# A nanobody against a LysR-type helix-turn-helix protein

The target was an HTH lysR-type domain-containing protein from Pseudomonadota.

Target sequence: MSDKRLLVFYTVAKVLSFTKAAKKLHMTQPAVTFQVRQLEEKFDLKLFDRKQNRIYLTEAGQKAFYYADKIFNLNNEMQHELKILSDEQNTSINLGGSTTVAQYLLPLLLKGFLKEYPF

Starting nanobody, numbered sequentially along the chain: QVQLQESGGGLVQAGGSLRLSCAASGRTSYIFYLGWFRQAPGKEREFVATIIRFGPNTYYTDSVKGRFTISRDNAKNTVYLQMNSLKPDDTAVYYCAATPRPDDDTSEPEGYDYWGQGTQVTVSS

All structures and binding effects described here were computed, not measured.

## Contacts across the three CDRs

The first variant changed binder Phe32 to Ile, Pro56 to Leu and Asp103 to Glu. Phe32 had rested against target Leu57, Gln62 and Phe65, Pro56 had met target Tyr66, and Asp103 had grazed target Lys14. Predicted binding was reduced, and the starting sequence remained the working design. No reliable pose emerged to show which substitution was responsible.

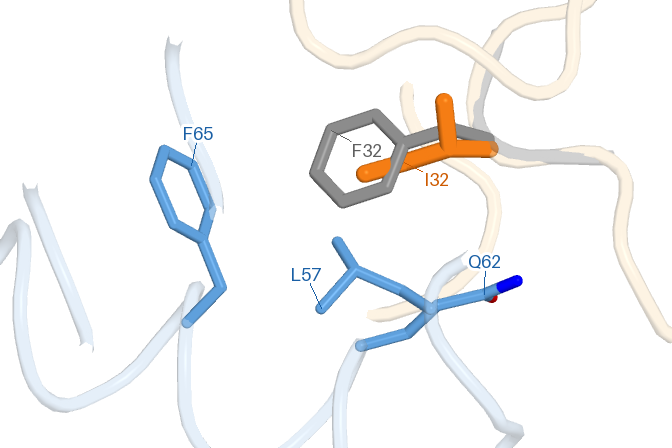
Phe32 to Ile, overlaid on the earlier pose near target Leu57, Gln62 and Phe65, with the old side chain gray, the new one orange and target residues blue. These views use one predicted model apiece and draw its polar contacts as dashes; some don't hold up in repeat predictions, and the text doesn't count them.

Next came Arg27 to Asp, Pro102 to Ile and Asp113 to Trp. Arg27 had brushed target Lys51 and Gln52, Pro102 had nestled among target Ala13, Leu16, Leu57 and Phe65, and Asp113 had paired with target Arg54. This variant scored far below the working design and could not be placed confidently. The hydrophobic hollow may prefer proline's compact ring, although that substitution was not isolated.

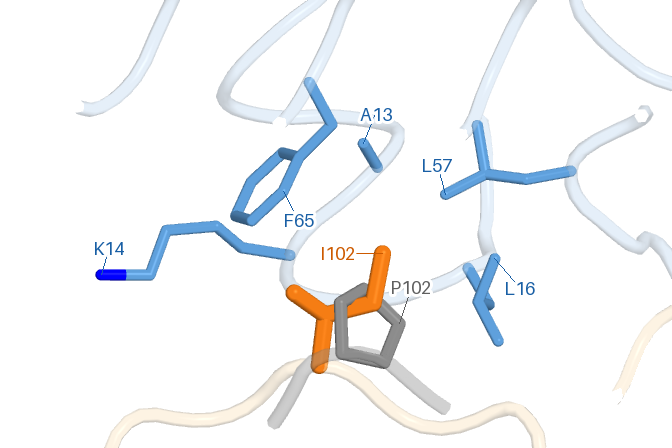
Pro102 to Ile among target Ala13, Leu16, Leu57 and Phe65.

## CDR2 and the helix around target Tyr66

Binder Gly55, in glancing contact with target Tyr66, was changed to Met. Predicted binding was essentially unchanged, and the variant was set aside. Methionine reached target Lys63 and Tyr66, and binder Asn57 gained a hydrogen bond to that tyrosine. Contacts lost at binder Ser29, Phe32 and Pro56 perhaps cancelled the gains.

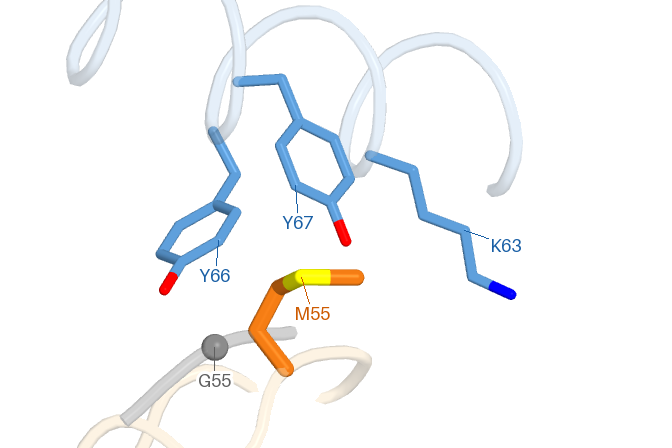
Gly55 to Met beside target Lys63, Tyr66 and Tyr67.

Gly55 to Met was then paired with Asn57 to Asp, at another position that had only skimmed target Tyr66. The modelled interaction got stronger, and this became the working design. Met55 lay across target Lys63, Tyr66 and Tyr67, while Asp57 hydrogen-bonded to target Tyr66 and formed a salt bridge with target Lys70. Since methionine alone had been neutral, aspartate made the difference in this background, probably through the new charge pair. The gain came despite binder Asp113 losing its salt bridge.

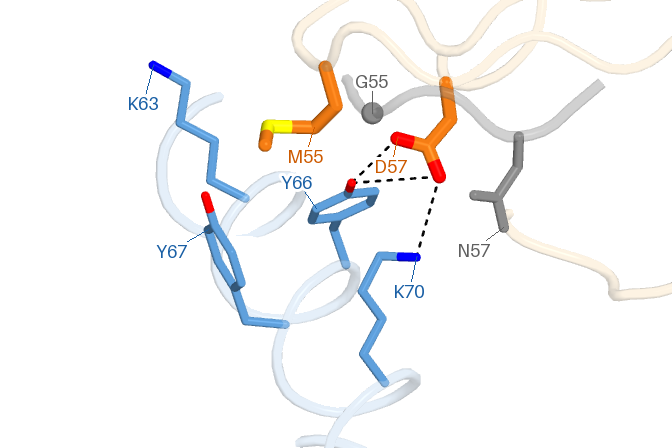
Gly55 to Met and Asn57 to Asp with target Lys63, Tyr66, Tyr67 and Lys70.

The following variant combined Met55 to Pro, at that same helix contact, with Asp104 to Ile. Asp104 had formed a salt bridge with target Lys14 while lying near the like-charged target Asp69. The pair scored about level with the working design and was not kept. Pro55 retained only target Tyr66, Ile104 found no lasting partner, and binder Asp103 took over the bridge to target Lys14. Losses and gains may have balanced.

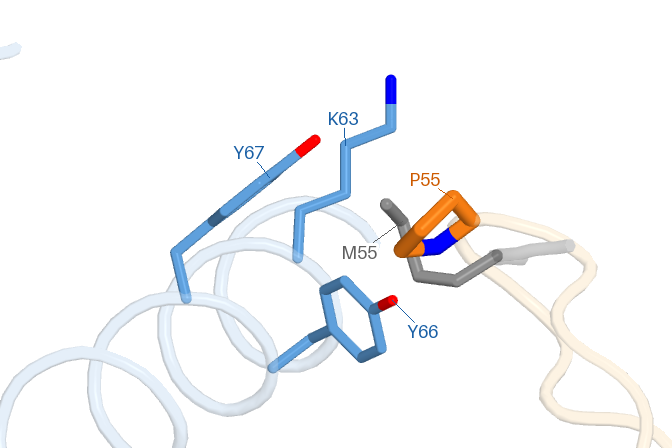
Met55 to Pro against target Lys63, Tyr66 and Tyr67.

Arg53 to Ser and Met55 to Ile replaced an arginine that had lightly touched target Gln62 and the methionine spanning the helix. Together they were predicted to weaken binding. Ser53 made no steady contact, Ile55 reached only target Tyr66, and binder Phe54 left target Glu59. Shorter side chains may have covered the helix less well, but proline at 55 had been tolerated in the preceding variant, casting some suspicion on the loss of arginine.

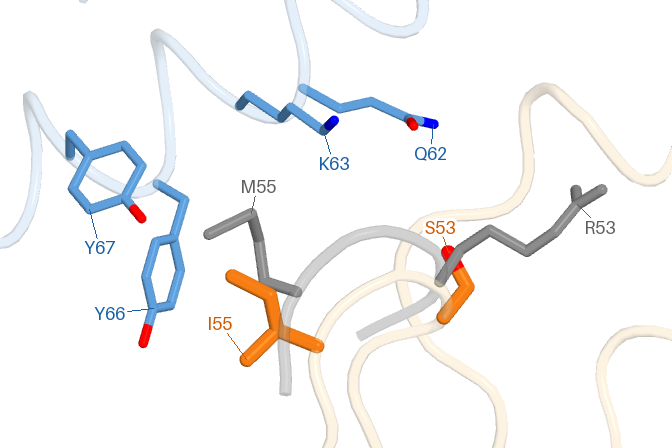
Met55 to Ile and Arg53 to Ser near target Gln62, Lys63, Tyr66 and Tyr67.

## Around target Glu59, Gln62 and the neighbouring strands

Phe54 to Leu, Arg101 to Ile and Asp103 to Tyr arrived together. Phe54 had leaned on target Glu59 and Gln62, Arg101 had just reached target Leu16, and Asp103 had no consistent partner. Predicted binding was improved, and all three were carried forward. Leu54 added target Lys63, Ile101 settled against target Leu16, and binder Arg53 gained a salt bridge to target Glu59, while Tyr103 made no steady contact. A better fit along the helix and a nonpolar partner for target Leu16 were both plausible reasons, though neither was isolated.

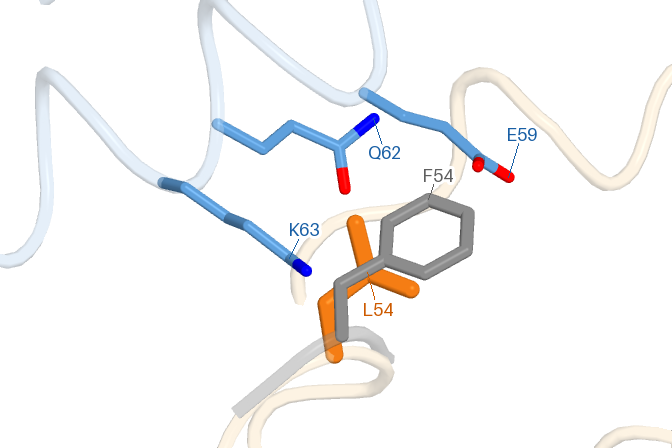
Phe54 to Leu beside target Glu59, Gln62 and Lys63.

Another variant carried Ser29 to Leu and Arg53 to Asn. Ser29 had made a backbone hydrogen bond to target Gln62, and Arg53 had held the bridge to target Glu59. The modelled interaction got much weaker, with no trustworthy pose. Neutral asparagine cannot form that salt bridge, which may have contributed.

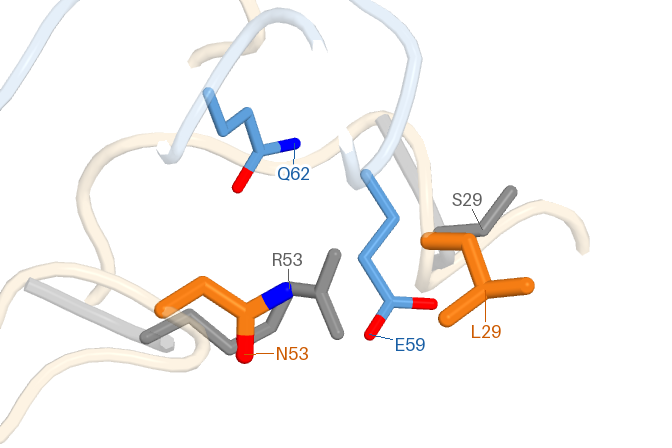
Ser29 to Leu and Arg53 to Asn with target Glu59 and Gln62.

Tyr30 to Lys was tested alone. This binder tyrosine had hydrogen-bonded to target Asp49 and lain against the strand residues Asp49, Lys51 and Tyr56 of the target. The substitution was expected to hurt badly, and the binder's position became uncertain. Lysine could in principle pair with the aspartate, but it probably could not replace the ring's broad packing surface and may have been repelled by target Lys51.

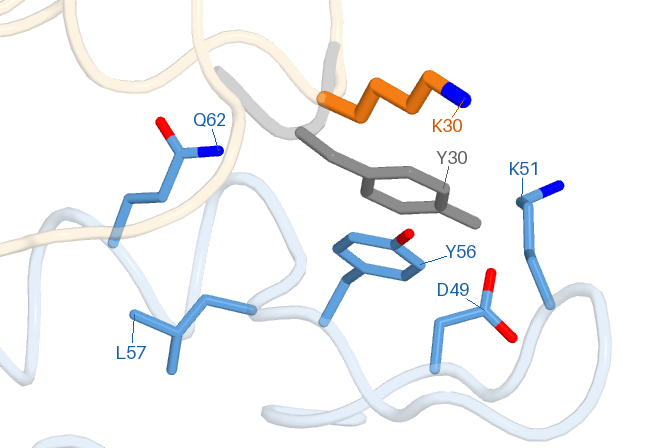
Tyr30 to Lys near target Asp49, Lys51 and Tyr56.

Arg27 to Lys and Arg53 to Lys preserved both charges, one at the fringe of target Lys51 and Gln52, the other paired with target Glu59. Predicted binding was sharply reduced. Neither lysine held a steady contact. Positive charge alone seemed insufficient at 53, where arginine's longer reach and forked hydrogen-bonding group may matter, though position 27 could have contributed.

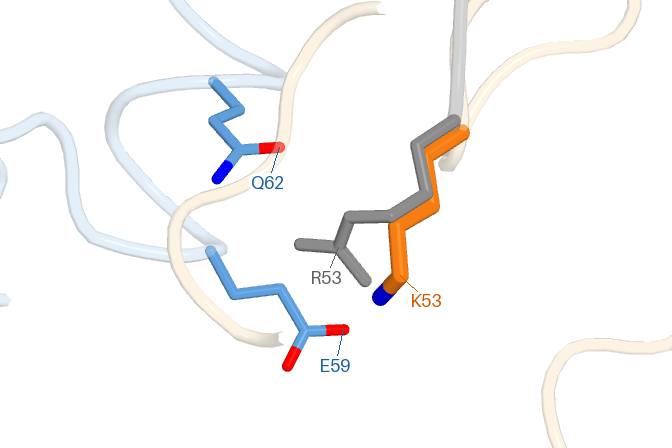
Arg53 to Lys beside target Glu59 and Gln62.

Arg53 to Tyr and Met55 to Gln altered the partner of target Glu59 and the side chain lying on target Tyr66 and Tyr67. The variant scored far below the working design. Without a dependable pose, lost charge pairing and a more polar group against the aromatic rings remained only possible explanations.

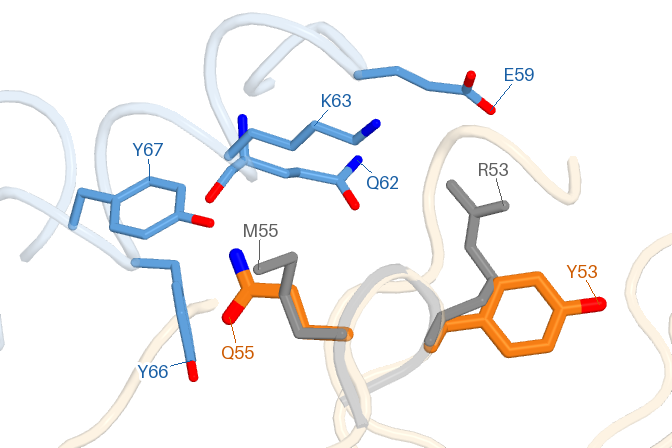
Met55 to Gln and Arg53 to Tyr, overlaid on the earlier pose near target Glu59, Gln62, Tyr66 and Tyr67.

## CDR3 near target Lys14

Asp104 to Ile returned on its own, replacing the aspartate that had bridged to target Lys14 while sitting close to target Asp69. It was predicted to strengthen binding and entered the working design. Ile104 itself made no stable contact, but binder Tyr103 now met target Lys14, Pro102 regained target Leu16, and Arg53 added a hydrogen bond to target Gln62. Relief of charge repulsion probably let the loops settle better. Earlier, the accompanying Pro55 or the different neighbouring residues may have masked this benefit.

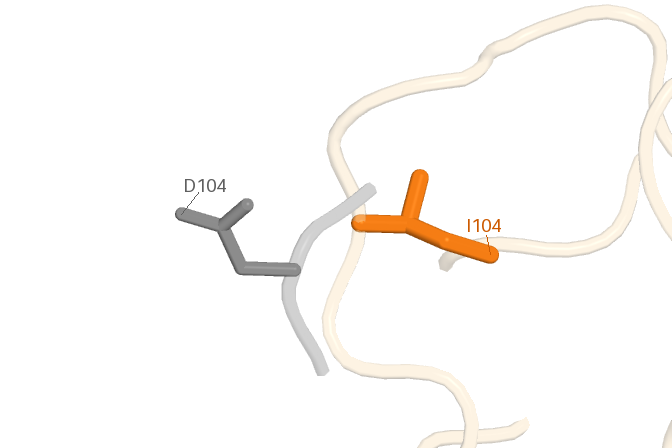
Asp104 to Ile, with the old binder overlaid on the new pose and no target residue near enough to draw.

## CDR1 and CDR2 around target Gln62

Ser29 to Asp was combined with Arg53 to His. Both old residues had hydrogen-bonded to target Gln62, and the arginine had also paired with target Glu59. The modelled interaction became far weaker. Asp29 kept the backbone bond, whereas His53 lost both contacts and binder Leu54 slipped off target Lys63. This again pointed toward the arginine without isolating it.

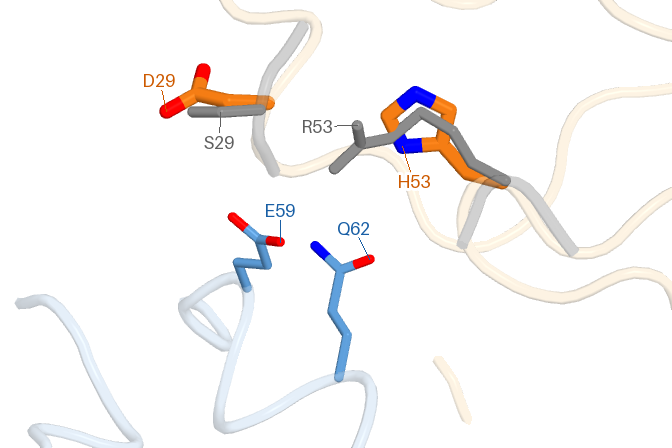
Ser29 to Asp and Arg53 to His near target Glu59 and Gln62.

Ser29 to Asn came with Phe32 to Ile, changing the serine bonded to target Gln62 and a ring resting on target Gln62 and Phe65. Predicted binding was about the same, so the working design stood. Asn29 preserved the backbone bond, Ile32 kept only target Gln62, and binder Ile101 lost target Leu16. Apparently neither serine nor the ring was essential in this background.

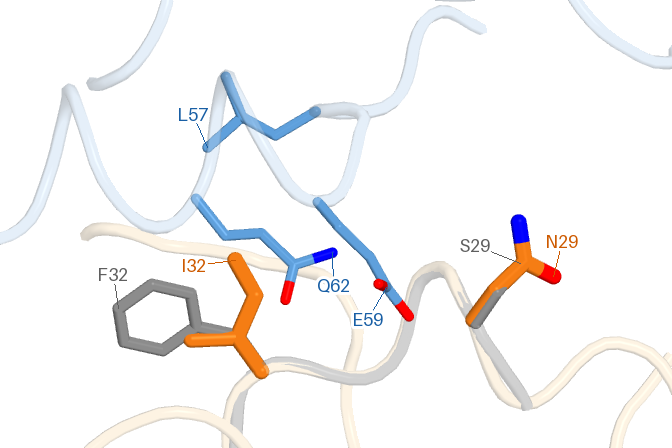
Phe32 to Ile and Ser29 to Asn near target Leu57, Glu59 and Gln62, with the old binder overlaid on the new pose.

Leu54 to Phe, Met55 to Gly and Tyr103 to Asp restored three starting residues. Leu54 had touched target Glu59, Gln62 and Lys63, Met55 had covered target Lys63, Tyr66 and Tyr67, and Tyr103 had met target Lys14 and Phe65. The combination was expected to hurt greatly. Phe54 kept the same partners, but Gly55 merely grazed target Tyr66, Asp103 retained only target Lys14, and binder Arg53 lost both polar contacts. The replaced residues may therefore have helped position the arginine as well as supplying packing.

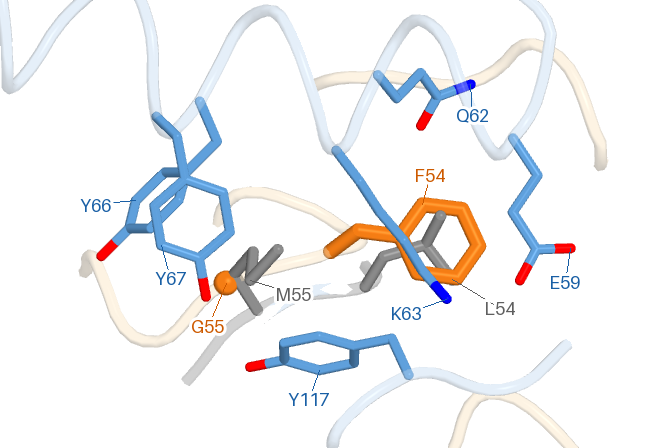
Leu54 to Phe and Met55 to Gly along target Glu59, Gln62, Lys63, Tyr66 and Tyr67.

## The whole interface

The best design combined Phe54 to Leu, Gly55 to Met, Asn57 to Asp, Arg101 to Ile, Asp103 to Tyr and Asp104 to Ile. It scored far above the start, with a confidently predicted interface.

Final sequence: QVQLQESGGGLVQAGGSLRLSCAASGRTSYIFYLGWFRQAPGKEREFVATIIRLMPDTYYTDSVKGRFTISRDNAKNTVYLQMNSLKPDDTAVYYCAATPIPYIDTSEPEGYDYWGQGTQVTVSS

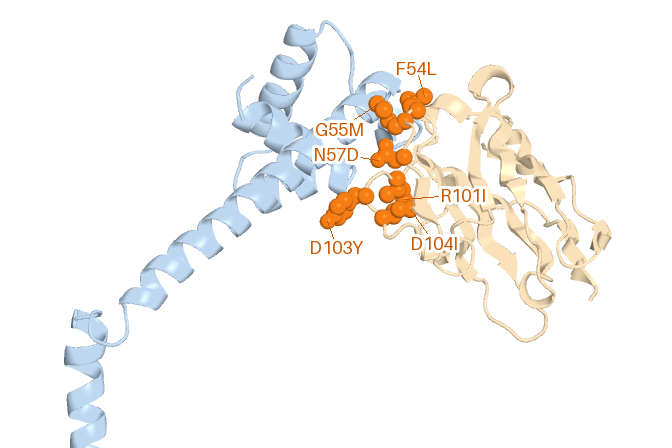
The final complex, with the target pale blue, the binder pale orange and side chains that differ from the start as orange spheres.

The predictions favored a CDR2 that covered the target helix with nonpolar side chains, Leu54 and Met55, between two charge pairs: binder Arg53 with target Glu59, and binder Asp57 with target Lys70. In CDR1 they favored an aromatic, hydrogen-bonding Tyr30 against the target strands, with some latitude at 29 and 32. In CDR3 they favored uncharged packing by Ile101, Pro102 and Tyr103 around target Leu16, Phe65 and Lys14.

They argued against lysine at binder position 30, an acid at 104 near target Asp69, and replacing Arg53. Every variant lacking that arginine had weaker predicted binding, although each also carried a second substitution.